# Fitting a minibinder to a strand edge and a hydrophobic patch

An exposed β-strand poses a two-part chemical problem: its backbone needs precisely aligned hydrogen-bond partners, while the oily side chains around it need cover from water. The target here, an sce7725 family protein from Escherichia coli, presents such a strand beside a short helix, and the binder is a 75-residue minibinder. All structures and binding outcomes below are computed, not measured.

Target sequence: MYSPYLYARSTELLCLRDLVAKGVSLNGLLPILEPINVNTRNLLTCLNVWNSDIIVILNPYQEDFSSHNNVLTLNQNLSSVLTNKNNIISGYLIQPNTTINDINNWF

Starting binder: VDFAELRNGPEANEDNAVDLDDADLEDLIRFLQELTASGKAKDKTILFRWRGARFALIFFRNGDGEWGAAIALRK

Predicted starting complex, target first:
């Protein structure tokens, strides 16, 4: 299993879309996407076409997501696709300050 | 739970998932924090169950080349 860790920028998201469009086998590929932009338009486009397993980080902390309000906005914007597509796996980063209460609140 | 032993064991599957209580989960979080900080993490998946939910541990190198860990769960 190969799990590349990618920031969800236009170039990376377009690369994933190109793999699907070319019909390349996705077996043994499990991408991990960390969102960095609160605008989810390109991320949602990618997630809607991706048809294999994929992990999306829901507690990002970089770029736009140094603001906790933007993390809340991200989760709201992704709610429908996470509910409707069972191949999108919710990821939660373990950071130096993570506690069990943080995990309880996320689950 | 001896997480160091599980890390060295076979790849996870549905049949070898480990059940965790809340204290085990707290120990797991500390283990992951120590493992990624030490740079000894490996690309490995381990399946756990906690409060009826199944999740996987994913170790990865981030975009800066640092080890990280995530909990992956289907909702």

At the start, the binder's fourth strand pairs with target Ser90, Tyr92 and Ile94. Its second helix and second strand meet the target helix, and its third strand reaches target Tyr5 and Phe107. Each design edits the best design so far, and edits carry forward only where stated.

## p.Gly63Pro

Does p.Gly63Pro make the binder bind the target better? Yes, predicted binding rises greatly. In the loop after the third strand, Gly63 makes a backbone hydrogen bond to target Tyr7. Proline instead lays its ring against target Tyr5 and Tyr7, while binder Asp64 takes up hydrogen bonding to Tyr7. Covering these aromatic rings with a stiffer loop plausibly explains the gain. This becomes the best design so far.

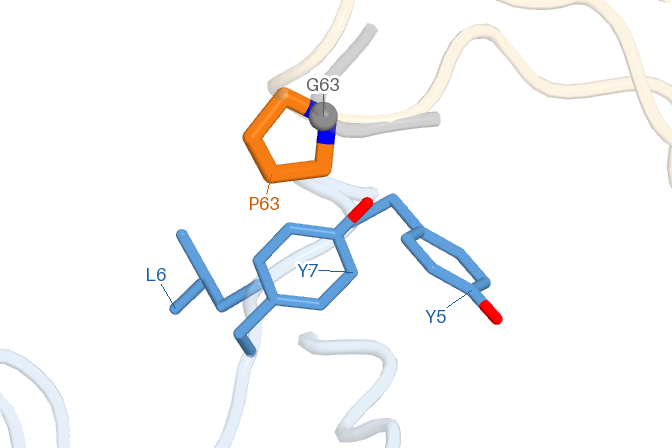
The p.Gly63Pro edit beside target Tyr5, Leu6 and Tyr7, with the old residue gray, the new one orange and the target blue. These views use one predicted model apiece and draw its polar contacts as dashes; the description keeps to bonds found in a majority of the models.

## p.Asp15Ser

Which direction does binding move with p.Asp15Ser? Downward, in the prediction. Neither residue at this loop position holds a steady contact with the target. Elsewhere, binder Trp50 trades target Ile103 for Phe107, but the contacts do not clearly explain the decline.

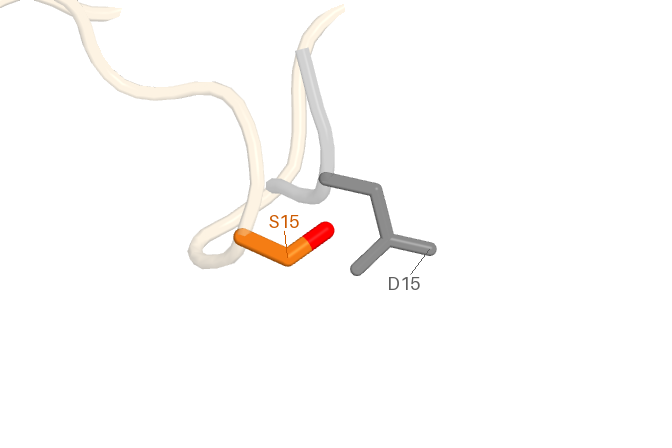
The p.Asp15Ser edit, with no target residue close enough to draw.

## p.Asp22Asn

Does p.Asp22Asn render the binder less effective? Yes, it is predicted to bind far less well. Asp22, in the second helix, rests against target Ile100. Asparagine loses that contact, and binder Leu25 and Ile29 lose some of theirs. Since the two side chains are similar in size, the charge may help position the helix.

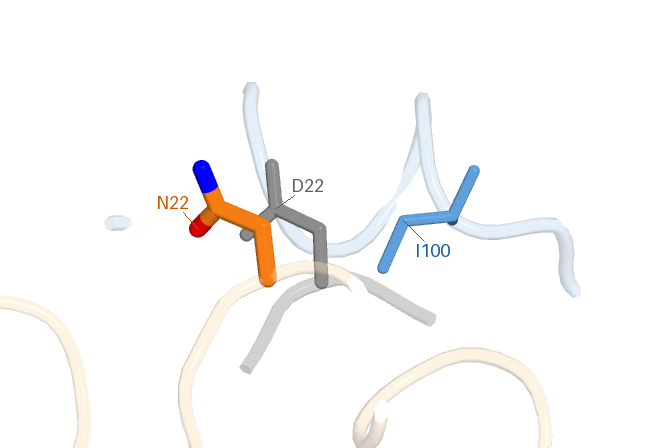
The p.Asp22Asn edit beside target Ile100.

## p.Ile29Met and p.Arg51Tyr

What do p.Ile29Met and p.Arg51Tyr do to affinity? They lower predicted affinity sharply. From the second helix, Ile29 touches target Thr98, Thr99, Ile100 and Ile103, whereas flexible methionine only grazes Ile100. At loop position 51, tyrosine loses arginine's hydrogen bond to target Asn104. Either loss could contribute.

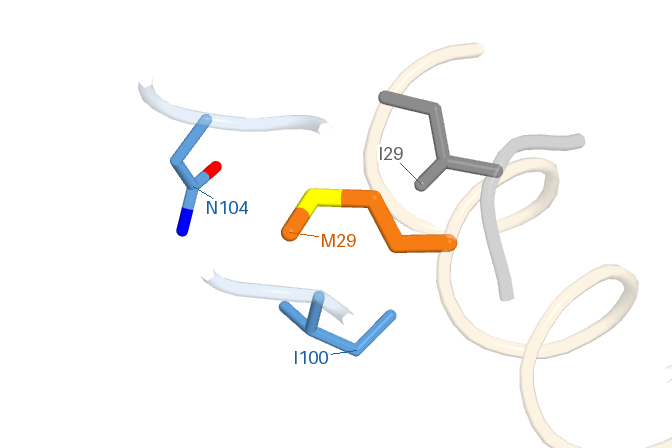
The p.Ile29Met edit near target Ile100 and Asn104, with the old binder laid onto the new pose.

## p.Trp50Ala and p.Arg51His

Do p.Trp50Ala and p.Arg51His weaken or strengthen the association? They greatly weaken it in the model. Trp50, on the second strand, spreads its broad ring over target Ile103 and Asn104. Alanine holds neither, and His51 only brushes Asn104, to which arginine hydrogen-bonds. Uncovering the target helix is a likely cost, though the edits' shares cannot be separated.

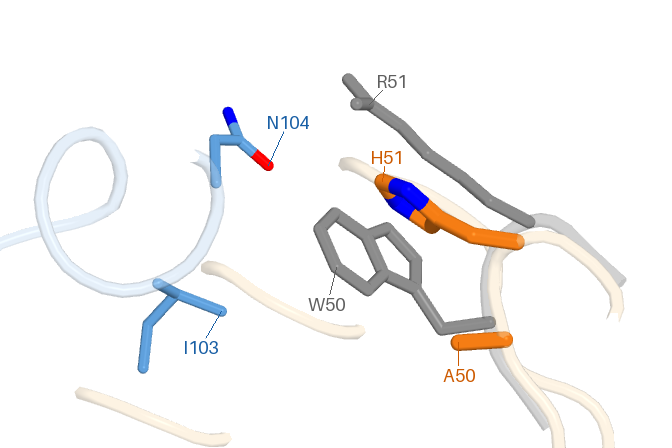
The p.Trp50Ala and p.Arg51His edits beside target Ile103 and Asn104.

## p.Ala69Met

Does p.Ala69Met improve binding? No, predicted binding is much worse. This fourth-strand position keeps its backbone hydrogen bond to target Ile94, and methionine adds packing against that residue. However, binder Asp22 and Glu26 lose target Ile100, suggesting that the extra bulk displaces the binder's helix.

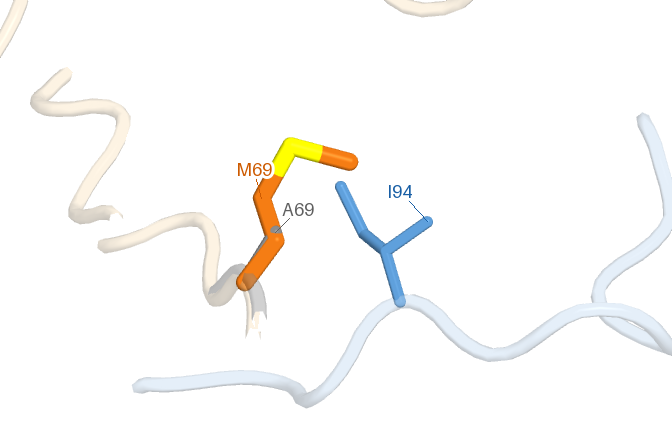
The p.Ala69Met edit beside target Ile94.

## p.Ala72Arg

Which way does binding move with p.Ala72Arg? Steeply downward, by prediction. Ala72, on the fourth strand, lightly touches target Ile55, Ile89, Ser90 and Gly91. A long, charged side chain probably fits this largely nonpolar spot poorly, but the variant cannot be placed reliably, so its contacts are unknown.

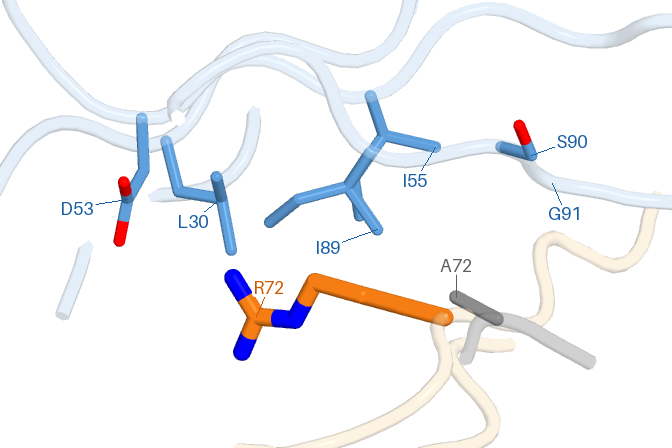
The p.Ala72Arg variant laid onto the earlier design's pose, near target Asp53, Ile55, Ile89, Ser90 and Gly91.

## p.Arg51Tyr

Does p.Arg51Tyr alone make the binder less effective? Yes, far less effective in the model. The loop's hydrogen bond to target Asn104 disappears, and tyrosine finds no lasting contact, perhaps because its rigid ring cannot follow arginine's reach. This edit therefore causes a large predicted loss even without p.Ile29Met.

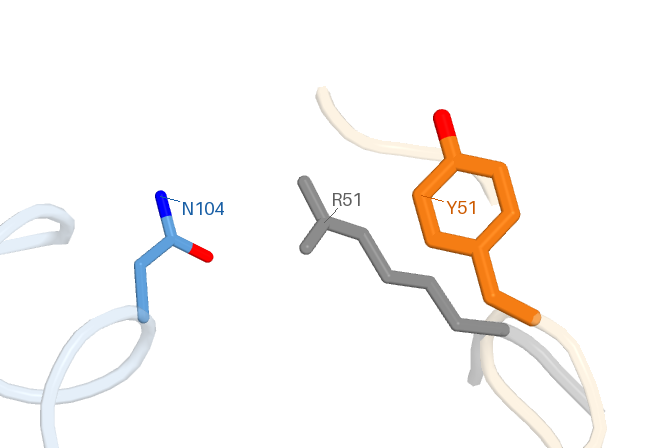
The p.Arg51Tyr edit beside target Asn104.

## p.Phe55Lys

What does p.Phe55Lys do to affinity? It lowers computed affinity greatly. Both side chains reach target Phe107 from the third strand, so the difference probably lies in the quality of the contact: lysine offers a thin chain with a charged tip in place of a flat aromatic partner.

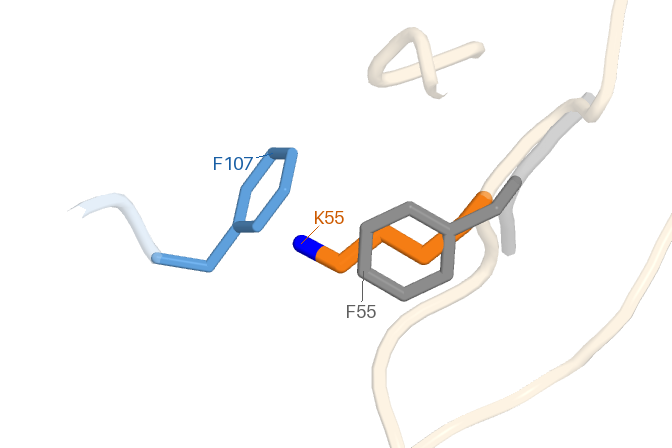
The p.Phe55Lys edit beside target Phe107.

## p.Phe60Trp and p.Ala69Leu

Do p.Phe60Trp and p.Ala69Leu weaken or strengthen the association? They are predicted to weaken it severely. Phe60, on the third strand, lies against target Tyr5 and Leu93, and Ala69 pairs with the backbone of target Ile94. Both edits add bulk, so crowding is plausible, but there is no dependable model of the complex to confirm it.

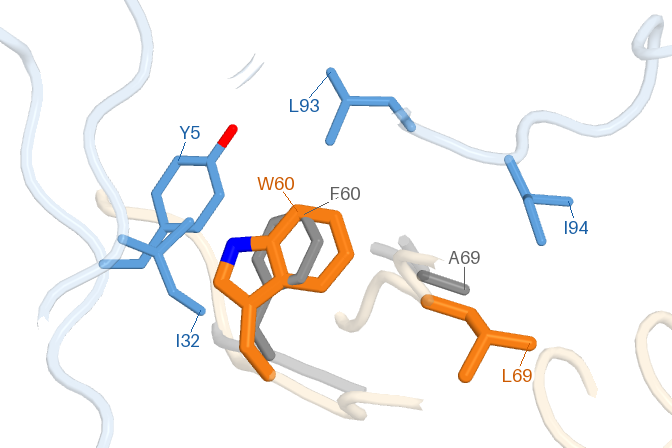
The p.Phe60Trp and p.Ala69Leu edits among target Tyr5, Ile32, Leu93 and Ile94.

## p.Glu26Phe and p.Leu73Ile

Do p.Glu26Phe and p.Leu73Ile make the binder bind better? No, expected binding falls a long way. In the second helix, Glu26 leans on target Ile100, which phenylalanine only skims. On the fourth strand, Ile73 keeps leucine's backbone bond to target Ser90 and contact with Phe107, adding Tyr92 and Trp106. Lost helix contacts may outweigh these gains, though neither edit is tested alone.

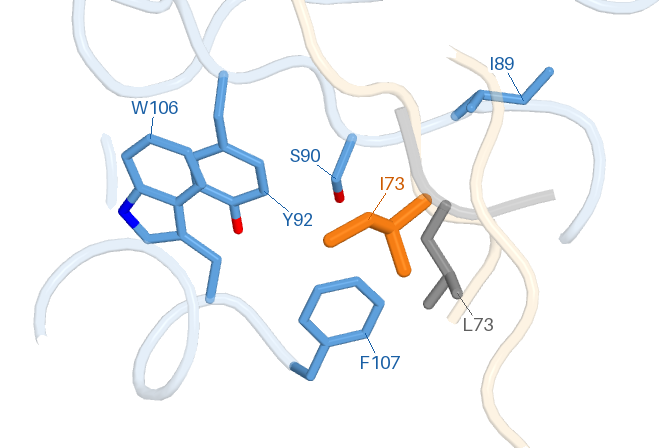
The p.Leu73Ile edit among target Ile89, Ser90, Tyr92, Trp106 and Phe107.

## p.Asp22Ala and p.Ala70Thr

Where does binding go with p.Asp22Ala and p.Ala70Thr? Far downward, in the prediction. Position 22 loses target Ile100. On the fourth strand, position 70 exchanges nonpolar contact with target Leu93 for a hydrogen bond to the backbone of target Tyr92. The result fits a role for Asp22's charge, but threonine may also be costly.

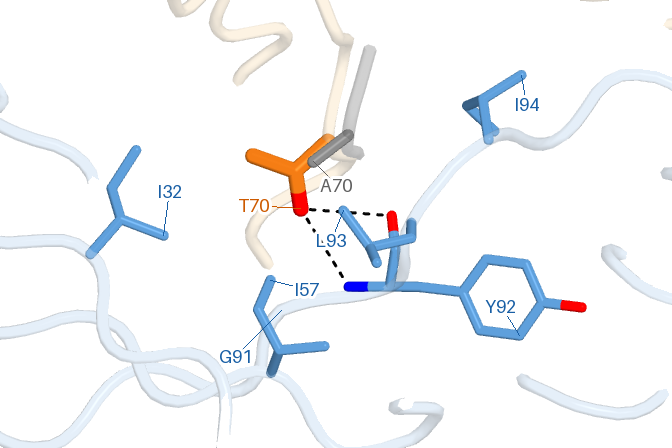
The p.Ala70Thr edit near target Gly91, Tyr92, Leu93 and Ile94.

## p.Leu25Lys

Does p.Leu25Lys leave the binder less effective? Yes, modelled binding is far weaker. Leu25, in the second helix, nestles against target Ile100 and Ile103. Lysine gives up both and hydrogen-bonds to target Asn104, which apparently cannot repay the lost hydrophobic burial.

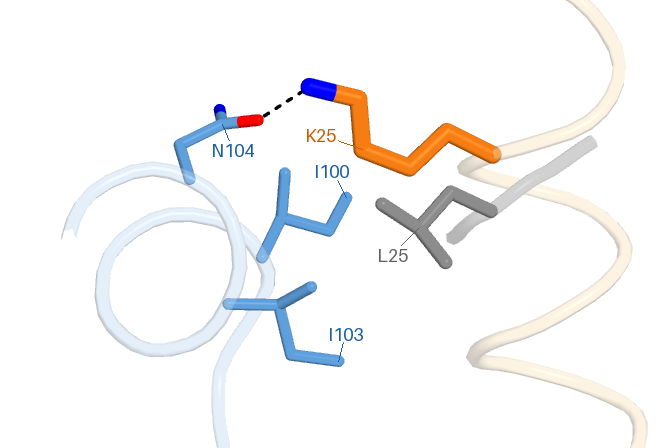
The p.Leu25Lys edit beside target Ile100, Ile103 and Asn104.

## p.Trp50Leu and p.Leu73Arg

What do p.Trp50Leu and p.Leu73Arg do to affinity? They lower predicted affinity. Leu50 loses tryptophan's contacts with target Ile103 and Asn104. Arg73 retains the backbone bond to target Ser90 but no longer covers Phe107. Both edits remove nonpolar contact, so either may be responsible.

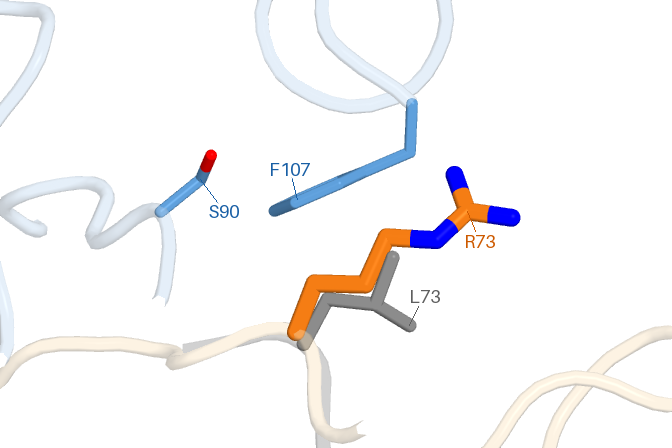
The p.Leu73Arg edit beside target Ser90 and Phe107.

## p.Asp15Ser and p.Leu32Ala

Do p.Asp15Ser and p.Leu32Ala weaken or strengthen the association? They strengthen it in the model. Position 15 still has no steady target contact. In the second helix, Leu32 presses against target Ile94; alanine hardly reaches it, and binder Gln33 now makes contact there.

Because p.Asp15Ser alone lowers predicted binding, the comparison points to p.Leu32Ala, at least alongside Ser15. A smaller side chain may let the helix settle more comfortably. Both edits join Pro63 in the best design so far.

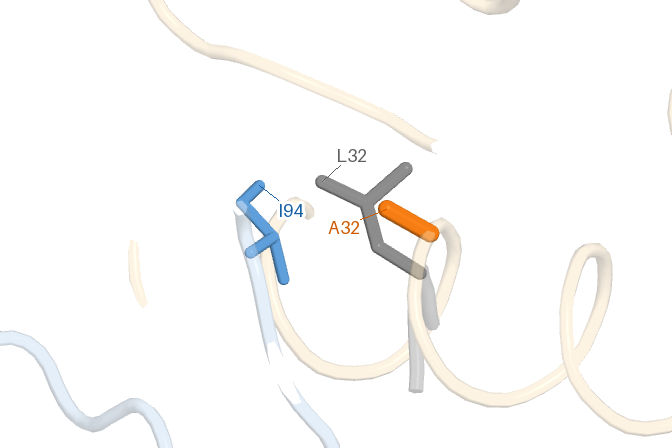
The p.Leu32Ala edit beside target Ile94.

## p.Ile71Val

Does p.Ile71Val improve binding? No, predicted binding stays about the same. Although smaller, valine is also β-branched and suits the fourth strand. It preserves the backbone bond to target Tyr92 and the contacts with Ile94 and Phe107. The edit is not kept.

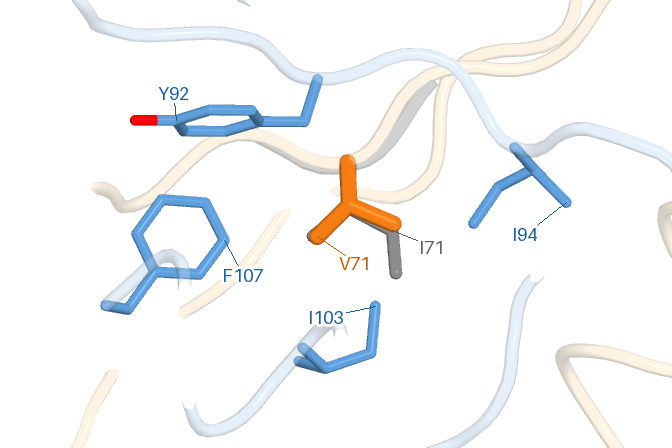
The p.Ile71Val edit among target Tyr92, Ile94, Ile103 and Phe107.

## p.Trp50Tyr and p.Ala72Val

Which direction does binding move with p.Trp50Tyr and p.Ala72Val? Nowhere much; the prediction stays roughly flat. Trp50 at this stage covers target Ile100, Ile103 and Asn104. Tyrosine touches target Asn104 and Phe107 and hydrogen-bonds to Asn104, while binder Arg51 loses its own bond there. Val72 firms up alanine's light contacts with target Ile55, Ile89 and Gly91. Gains and losses may cancel, and neither edit is kept.

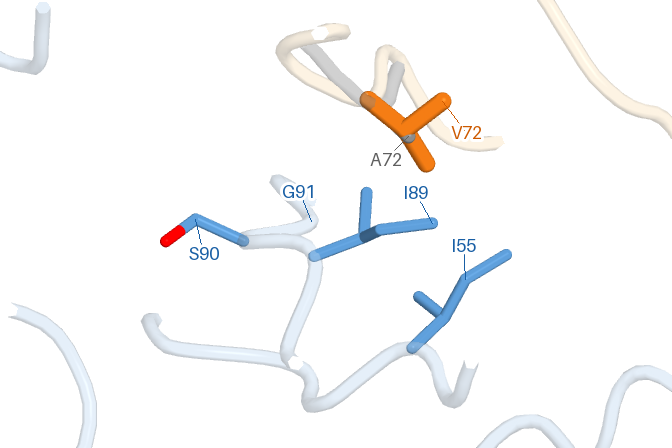
The p.Ala72Val edit beside target Ile55, Ile89, Ser90 and Gly91.

## p.Asn62Phe

Does p.Asn62Phe render the binder less effective? No, it is predicted to be about equally effective. On the third strand, phenylalanine keeps asparagine's contact with target Tyr5 and adds Leu93. Meanwhile, binder Asp64 loses its hydrogen bond to target Tyr7, and binder Leu25 and Ile29 lose target Ile103, possibly offsetting the gain. Asn62 stays.

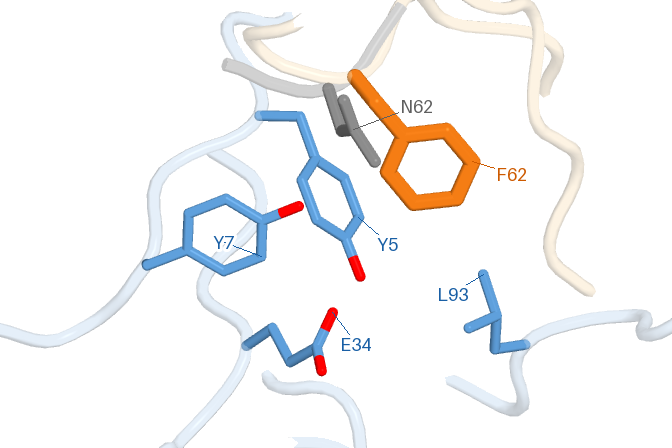
The p.Asn62Phe edit among target Tyr5, Tyr7, Glu34 and Leu93.

## p.Phe55Ile and p.Ala70Arg

What do p.Phe55Ile and p.Ala70Arg do to affinity? They cut predicted affinity sharply. Ile55 loses phenylalanine's contact with target Phe107. Arg70 keeps alanine's contact with target Leu93 and adds Tyr5, but binder Phe60 loses Leu93. The missing ring and the bulky new charge are both plausible causes.

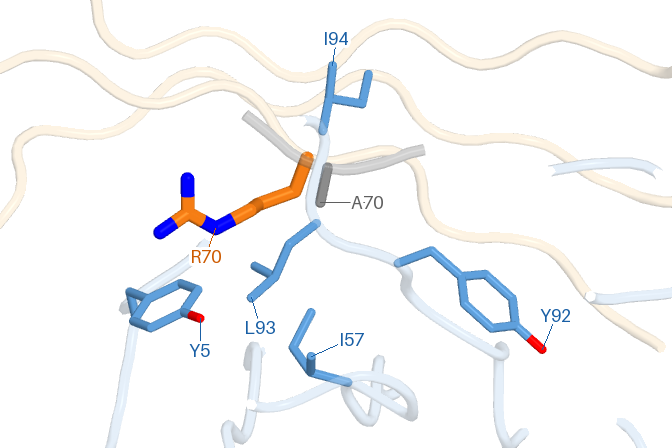
The p.Ala70Arg edit among target Tyr5, Ile57, Tyr92, Leu93 and Ile94.

## What this target wants from a binder

The best design overall carries p.Asp15Ser, p.Leu32Ala and p.Gly63Pro, and is predicted to bind far better than the start.

Its sequence: VDFAELRNGPEANESNAVDLDDADLEDLIRFAQELTASGKAKDKTILFRWRGARFALIFFRNPDGEWGAAIALRK

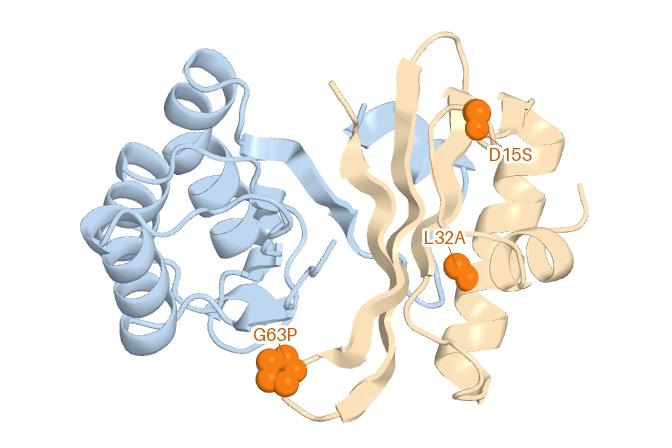
The whole final complex, with the target pale blue, the binder pale orange and the side chains changed by p.Asp15Ser, p.Leu32Ala and p.Gly63Pro as orange spheres.

The predictions favor a binder strand whose positions 69 and 71 pair with the backbone of target Ile94 and Tyr92. Alanine suits binder positions 69, 70 and 72, although Val72 is tolerated alongside Tyr50. Position 71 accepts isoleucine or valine, and joins binder Phe55 and Leu73 around target Phe107. Binder Phe60, Pro63 and Asp64 together cover target Tyr5 and Tyr7, with proline strongly preferred to glycine.

Against the target helix, the predictions favor hydrophobic Leu25 and Ile29 beside Asp22 and Glu26, an aromatic residue at 50, and a hydrogen-bond partner for target Asn104, such as Arg51. A small residue at binder position 32 appears helpful next to Gln33, which bonds to the target's loop backbone but is never itself varied.

The predictions disfavor bulk at binder position 69, positive charge at the nonpolar positions 25, 55 and 72, and loss of the acid at 22. Above all, they warn against gaining a local contact while the binder's helix loses its seat on target Ile100.